Swapping side chains in a nanobody against ComFB

The target is the competence protein ComFB from Desulfovibrionaceae. Its binding site is mostly helical, mixing hydrophobic and charged side chains, with a short stretch of loop alongside.

Target sequence: MLTQDEFFKSGEIVNLAEQAVYEELQAFIAKGEVEFCQCDKCLFDIVCVVLNAVPSLYSSSVVDRKYPNPDFKAEYEMLKERIKFEIPLAIAHIKEGLHH

Starting nanobody (VHH) sequence: EVQLVESGGGLVQPGRSLTLSCAASGFIVSDQIMGWYRQAPGKQRELVAAIKDDTPVYADSVKGRFTISRDNAKNSIYLQMNSLRPEDTALYYCAAYVHRPYKAYWGQGTQVTVSS

Backbone model:
Amino acid sequence: MLTQDEFFKSGEIVNLAEQAVYEELQAFIAKGEVEFCQCDKCLFDIVCVVLNAVPSLYSSSVVDRKYPNPDFKAEYEMLKERIKFEIPLAIAHIKEGLHH
Amino acid sequence: EVQLVESGGGLVQPGRSLTLSCAASGFIVSDQIMGWYRQAPGKQRELVAAIKDDTPVYADSVKGRFTISRDNAKNSIYLQMNSLRPEDTALYYCAAYVHRPYKAYWGQGTQVTVSS
């Protein structure tokens, strides 16, 4: 059996929720609707809160990620839509719970 | 059938107050992300306020003037809008992200016009 590193650091198993959170967070920052700290630690914490609040979307196929079938594409877009709603609430949560 | 019905919009003078209401049916608001968004003519829809687990978030443009609240017994959310300004003029939408069937829902909107 492959080692732990060979399984999870090879890039063969991808959680597309991570890509979706990055894309939506970048868009949210660009809108400038809510001021918040954008240091690396705060951004990592926000991303983690969002990732813990949304379903994962795992894939091990580069072809399927590049050329998704309609069902997979629809699932990714539904995930992005949920992430749009979660991001401002994750920001509020981080502000409430931290001294930063 | 999921429905969101906004009410309480109208024409008001600058400095006055309005309360918007959003009545939800087909789901229970207490476990969902609920929010208010607005769209002025020629502009993109923007966040006004949202609430999850009694924690609100506000856009900077309304912070300190607007208050979102939730009444679980009435299955409704509210937006108290104080110190209204002409730039608050927009169509205000209630929105919910409902985790069954995992979909965003939008109301038809209620118009708020702030003018002398």
């Amino acid at each position: 059996m492959l080692t732990q590193d060979e399984f999870f650091k090879s890039g063969e198993i991808v959680n597309l929720a991570e890509q979706a959170v990055y894309e939506e967070l970048q868009a949210f920052i660009a809108k400038g609707e809510v001021e918040f700290c954008q240091c690396d630690k705060c951004l990592f914490d926000i991303v983690c809160v969002v990732l813990n609040a949304v379903p994962s979307l795992y894939s091990s196929s580069v072809v399927d990620r590049k050329y998704p079938n309609p069902d997979f594409k629809a699932e990714y877009e539904m995930l992005k839509e949920r992430i749009k709603f979660e991001i401002p609430l994750a920001i509020a949560h981080i502000k409430e719970g931290l001294h930063h | 059938e999921v429905q969101l019905v906004e009410s309480g919009g109208g024409l008001v003078q600058p400095g006055r107050s309005l309360t918007l209401s959003c009545a939800a049916s087909g789901f229970i608001v207490s476990d969902q992300i609920m929010g208010w968004y607005r769209q002025a003519p020629g502009k993109q829809r923007e966040l006004v306020a949202a609430i999850k687990d009694d924690t609100p978030v506000y856009a900077d443009s309304v912070k300190g003037r607007f208050t979102i609240s939730r009444d679980n017994a009435k299955n409704s959310i509210y937006l108290q809008m104080n110190s209204l300004r002409p730039e608050d003029t927009a169509l205000y939408y209630c929105a919910a992200y409902v985790h069954r069937p995992y979909k965003a829902y939008w109301g038809q909107g209620t118009q708020v016009t702030v003018s002398s």

Every structure and outcome here is a model's prediction, and none has been checked by experiment. Residues are numbered sequentially along each chain, without an antibody numbering scheme. Each step makes one swap in the best design so far, within the nanobody's binding loops, the CDRs.

1. Q: What does T to H at position 55 do? This CDR2 threonine lightly brushes the target's L89, A92 and E96. A: The calculation strongly disfavors the swap. The model can no longer place the nanobody reliably, perhaps because a histidine ring is too bulky so close to the helix.

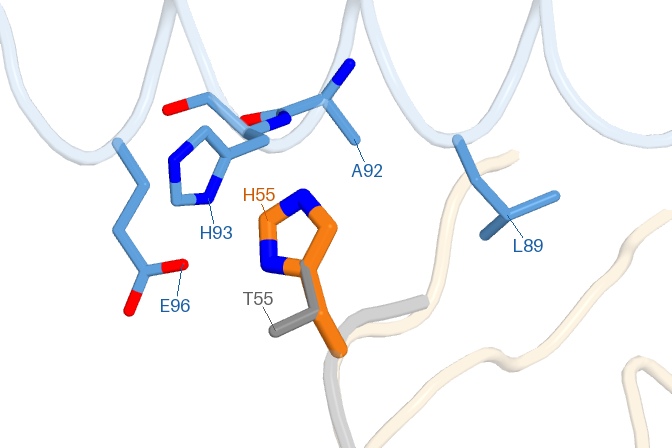
T to H at position 55, overlaid on the earlier pose, with the old side chain gray, the new one orange and target L89, A92, H93 and E96 blue. Here and below, any dashes link polar atoms that lie close in one sampled model; the description keeps to bonds found in a majority of the models.

2. Q: How does K to L at position 52 fare? In CDR2, K52 forms a salt bridge with target E86 and rests against target L89. A: It scores far below the start, with no dependable binding geometry. Leucine offers hydrocarbon for L89 but has no charge to pair with E86, which suggests that the salt bridge matters.

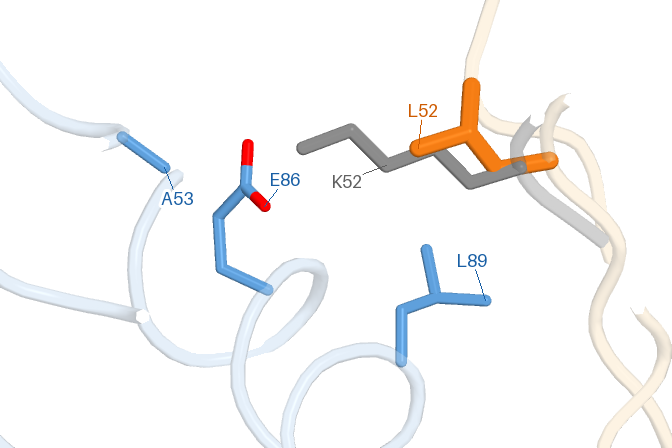
K to L at position 52, with target A53, E86 and L89.

3. Q: What about V to W at position 57? This CDR2 valine sits against the target's P88, L89 and A92. A: The swap is expected to reduce affinity sharply. The modelled complex becomes uncertain, probably because a patch that fits a compact valine cannot accommodate tryptophan's double ring.

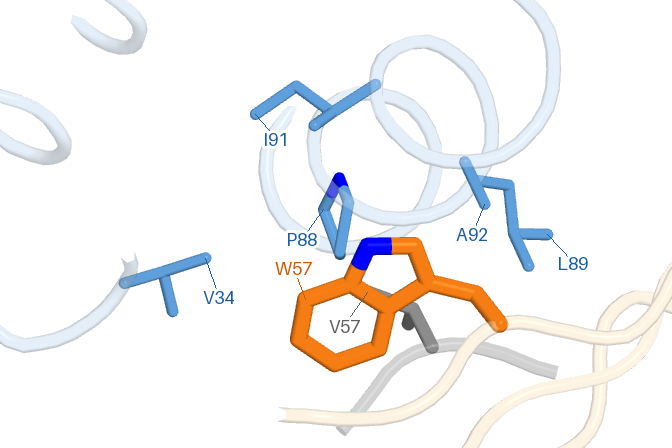
V to W at position 57, with target V34, P88, L89, I91 and A92.

4. Q: What follows from Y to F at position 97? Y97, in CDR3, lies across target E81, R82 and F85. A: This variant falls far below the start, and its placement is unreliable. Only a hydroxyl is removed, so that polar tip may suit the charged surroundings, although no hydrogen bond is identified to explain so large an effect.

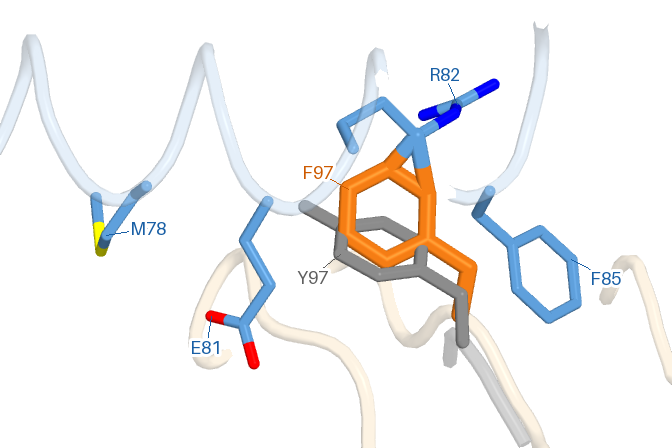
Y to F at position 97, with target M78, E81, R82 and F85.

5. Q: How is A to K at position 104 received? This CDR3 alanine contacts the target's E81 and F85. A: It is heavily disfavored, and no clear binding mode emerges. Lysine could in principle pair with E81, but its long side chain may not fit where a methyl group sat.

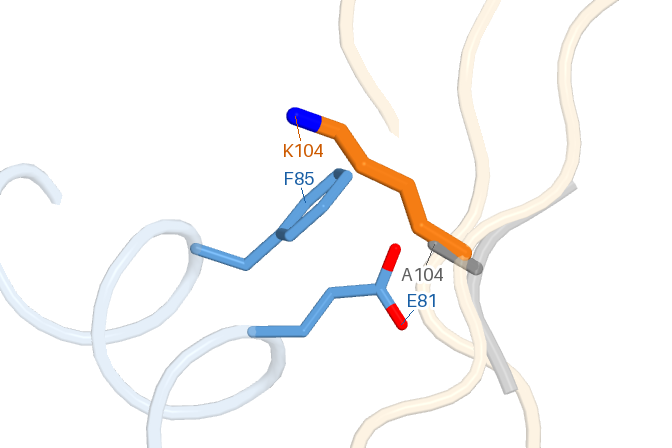
A to K at position 104, overlaid on the earlier pose, with target E81 and F85.

6. Q: What happens with Y to R at position 97, replacing the ring that meets target E81, R82 and F85? A: Predicted affinity drops steeply, leaving no trustworthy contacts to inspect. Arginine gives up the aromatic ring and brings positive charge near R82. Together with step 4, this suggests that the site prefers tyrosine's combination of ring and hydroxyl.

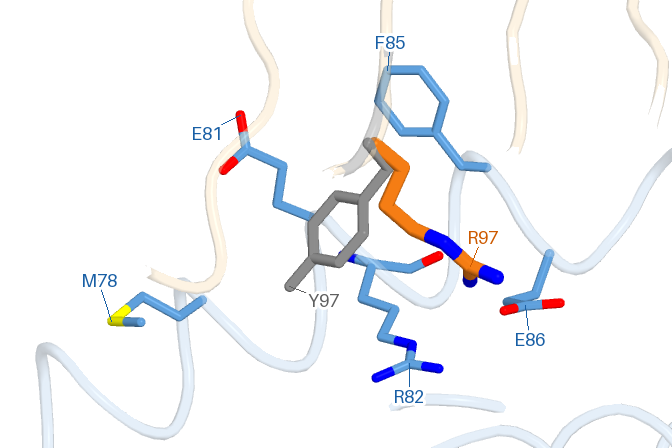
Y to R at position 97, overlaid on the earlier pose, with target M78, E81, R82, F85 and E86.

7. Q: What is the effect of K to D at position 52, where lysine pairs with target E86 and leans on target L89? A: The design scores far below the start and has no settled position on the target. Aspartate probably turns attraction to E86 into repulsion, and it offers little surface to L89.

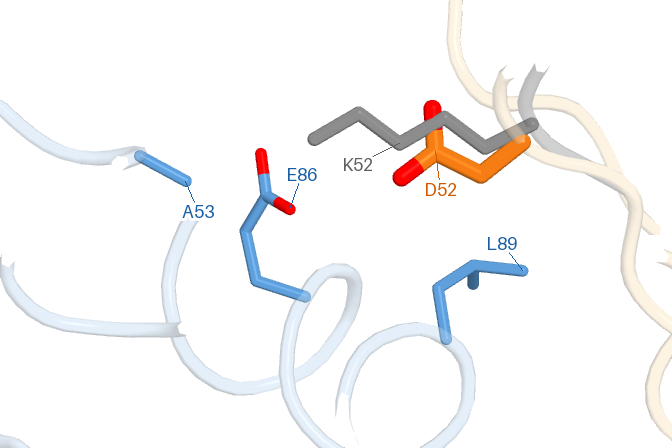
K to D at position 52, overlaid on the earlier pose, with target A53, E86 and L89.

8. Q: How about I to K at position 33? This CDR1 isoleucine presses against target F85 and E86. A: The calculation disfavors it by a wide margin, and the docking becomes doubtful. Hydrophobic contact with F85 is probably worth more here than a possible charge pair with E86.

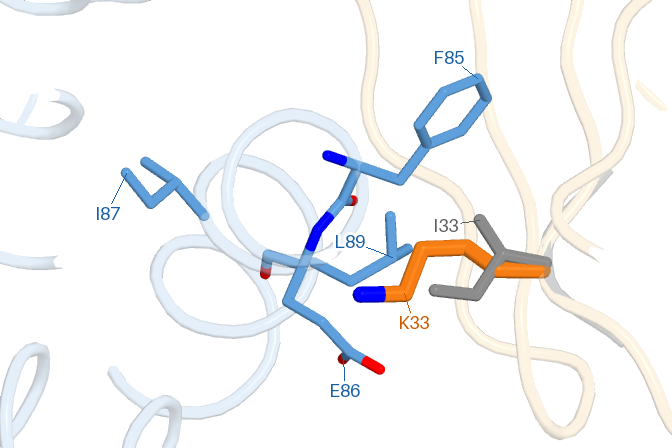
I to K at position 33, overlaid on the earlier pose, with target F85, E86, I87 and L89.

9. Q: What comes of A to I at position 95? The methyl group of this CDR3 alanine meets target F85. A: A large loss of affinity is expected. The model finds no convincing arrangement, possibly because isoleucine, which branches right next to the backbone, crowds the space around F85.

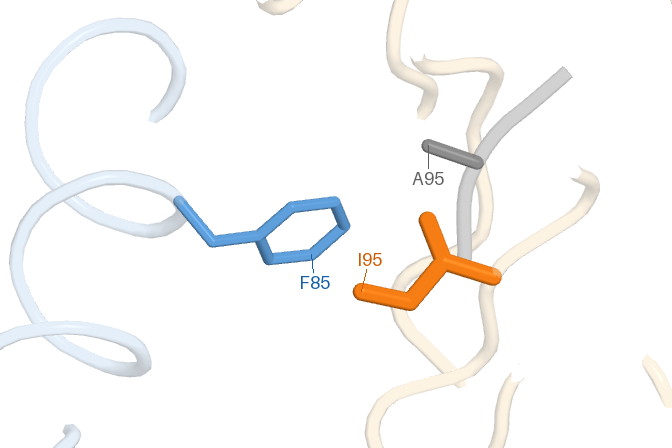
A to I at position 95, with target F85.

10. Q: Where does A to L at position 96 lead? This CDR3 alanine only grazes target F85. A: It lands far below the start, with the binding mode unresolved. So faint a contact does not explain the result; leucine may disturb the base of CDR3 itself.

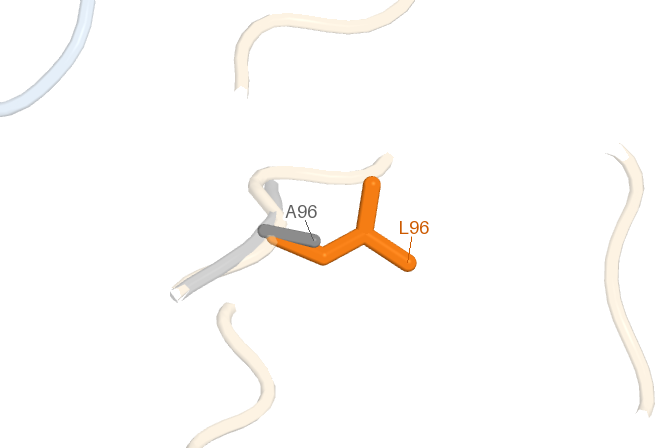
A to L at position 96, overlaid on the earlier pose, with no target residue near enough to draw.

11. Q: What does H to W at position 99 change? H99, in CDR3, makes only glancing contact with target R82. A: The swap is strongly disfavored. The complex is too uncertain to show why, though the larger ring could alter the loop's shape.

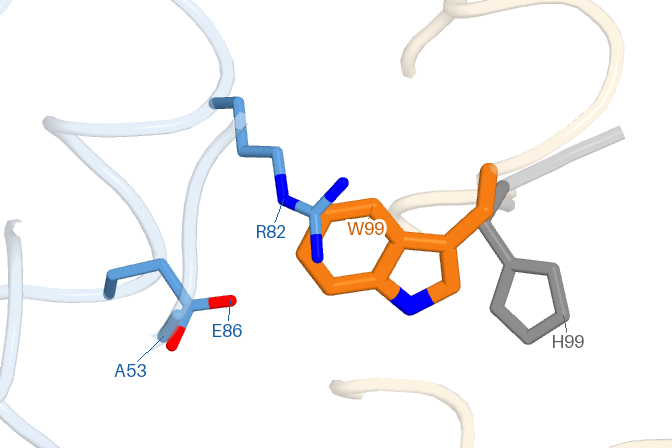
H to W at position 99, overlaid on the earlier pose, with target A53, R82 and E86.

12. Q: How does A to N at position 104 turn out, given alanine's contacts with target E81 and F85? A: It is expected to reduce affinity greatly, and the nanobody's placement is again unclear. Asparagine and lysine are both larger and more polar than alanine, so this spot appears to want something small and nonpolar.

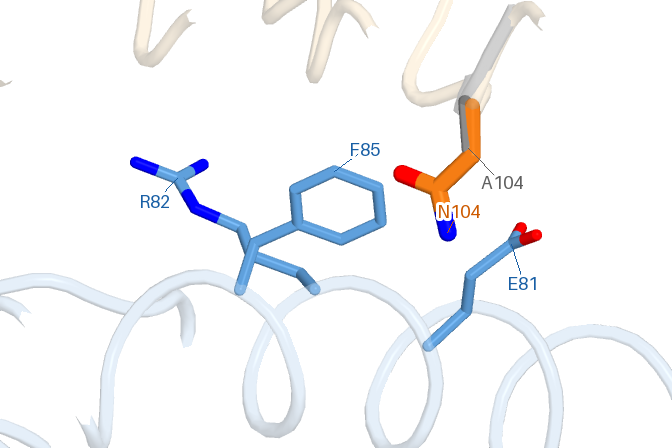
A to N at position 104, overlaid on the earlier pose, with target E81, R82 and F85.

13. Q: What about A to Y at position 95, where alanine touches target F85? A: The variant scores below the start. Y95 still contacts F85, and the penalty is milder than with isoleucine, so size alone is not the explanation. Alanine seems to fit best, while a flat ring may be easier to accommodate than an early branch.

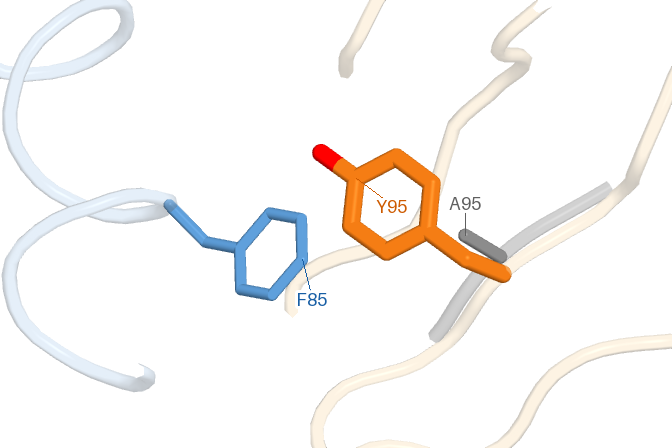
A to Y at position 95, with target F85.

14. Q: What results from K to R at position 52, the lysine that engages target E86 and L89? A: The calculation disfavors it, though less than leucine or aspartate. R52 keeps both the salt bridge and the L89 contact, but the nanobody's V57 loses its own contact with L89. Positive charge seems important, and arginine's broader tip may nudge the neighboring packing.

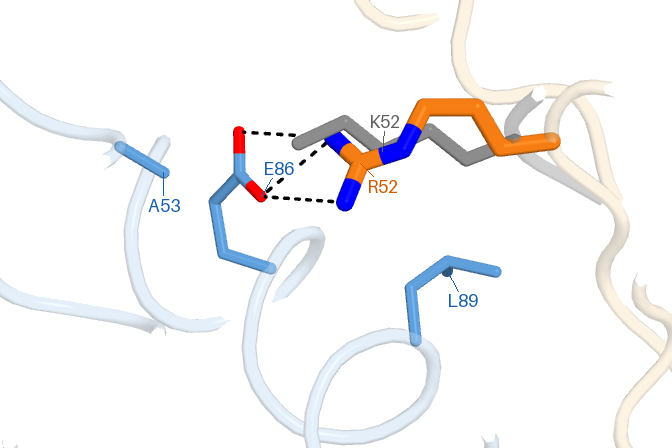
K to R at position 52, with target A53, E86 and L89.

15. Q: How does Q to N at position 32 fare? This CDR1 glutamine has no consistent contact with the target. A: It scores above the start and is carried forward in the best design so far. N32 makes no lasting contact either, so direct interactions do not explain the gain. The shorter amide might help position the nanobody's adjacent I33.

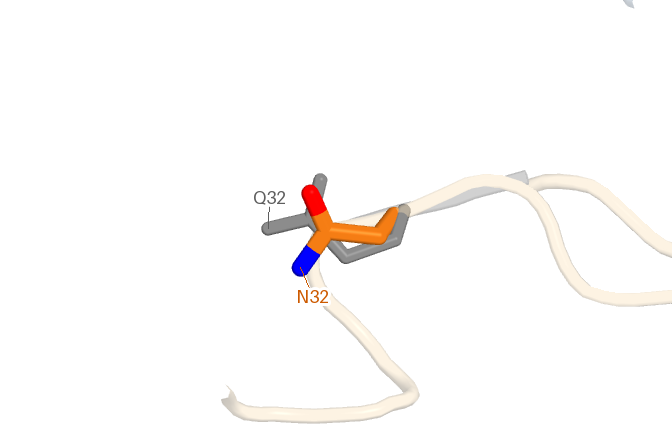
Q to N at position 32, with no target residue near enough to draw.

16. Q: What does I to V at position 51 do? This CDR2 isoleucine just skims target L89. A: Predicted affinity is essentially unchanged, and the swap is not kept. V51 skims L89 too, while the nanobody's V57 loses contact with that residue. The same loss occurs in step 14, so it may not account for that penalty by itself.

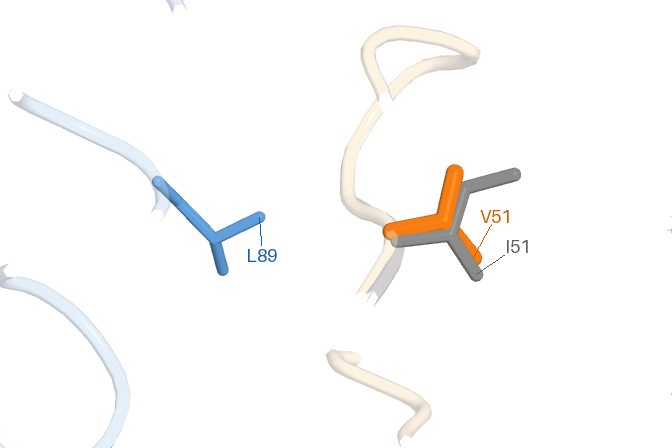
I to V at position 51, with target L89.

17. Q: What happens with Y to I at position 102? This CDR3 tyrosine makes marginal contact with target M78 and R82. A: The result is far below the best design so far. No reliable complex is predicted, perhaps because a branched, wholly nonpolar side chain suits this part of the loop poorly.

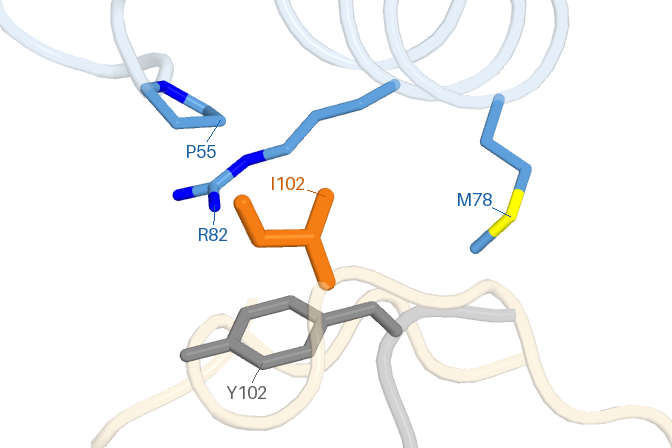
Y to I at position 102, with target P55, M78 and R82.

18. Q: And Y to Q at position 102, replacing the same light touch on target M78 and R82? A: The calculation favors this swap, which joins N32 in the best design so far. Q102 brushes only M78, and the nanobody's I33 loses a contact it had acquired with target L89, so added packing is not the reason. Tyrosine and glutamine both have polar tips, unlike isoleucine, and a flexible polar chain may suit the interface's rim best.

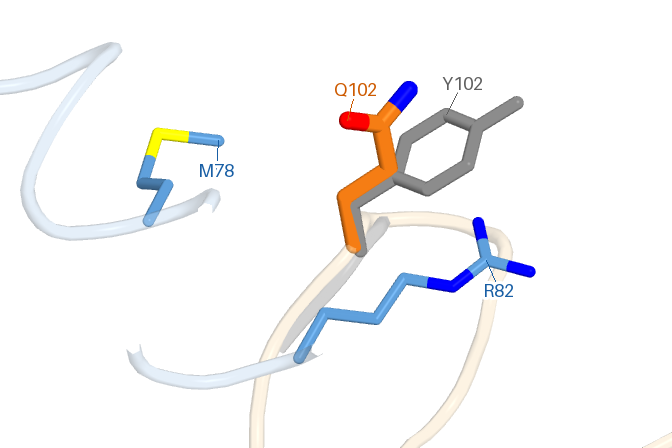
Y to Q at position 102, with target M78 and R82.

19. Q: What is the effect of P to I at position 56? This CDR2 proline scarcely reaches target A92. A: The swap is expected to enhance affinity and is kept. I56 only grazes target A92 and E96, but the nanobody's I33, A50 and T55 all gain contact with target L89. Removing proline's backbone constraint probably lets CDR2 settle more closely around that leucine.

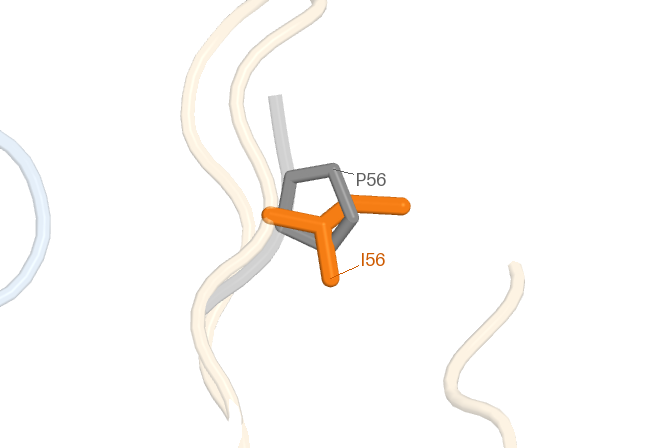
P to I at position 56, with no target residue near enough to draw.

The best design overall combines Q to N at position 32, P to I at position 56 and Y to Q at position 102. It scores far above the start, and its interface is predicted with confidence.

Final sequence: EVQLVESGGGLVQPGRSLTLSCAASGFIVSDNIMGWYRQAPGKQRELVAAIKDDTIVYADSVKGRFTISRDNAKNSIYLQMNSLRPEDTALYYCAAYVHRPQKAYWGQGTQVTVSS

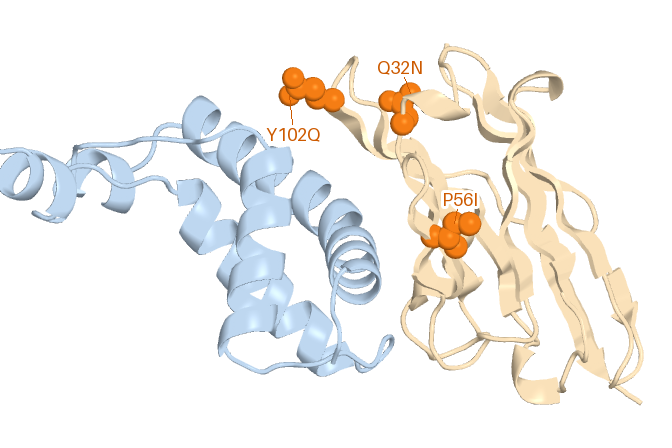
The whole final complex, with the target pale blue, the nanobody pale orange and the side chains that differ from the start as orange spheres.

What does ComFB want from a binder? The predictions favor a close fit around the target's F85 and L89. Against F85, they favor a hydrophobic I33, small alanines at positions 95 and 104, and tyrosine at position 97, alongside the framework's W106. Around L89, they favor compact T55 and V57, joined by A50 and I33, plus a lysine at position 52 that also pairs with target E86. The nanobody's L47 and D60 add hydrogen bonds to the target's loop at E33 to E35, although no swap tests them.

The favored swaps lie outside this core: asparagine at position 32, isoleucine for proline at position 56 and glutamine at position 102. The predictions argue against adding bulk at positions 55, 57, 95, 96, 99 or 104, removing the positive charge at 52, introducing one at 33, or placing isoleucine at 102. Even conservative swaps in the core, such as phenylalanine at 97 or arginine at 52, are expected to cost affinity.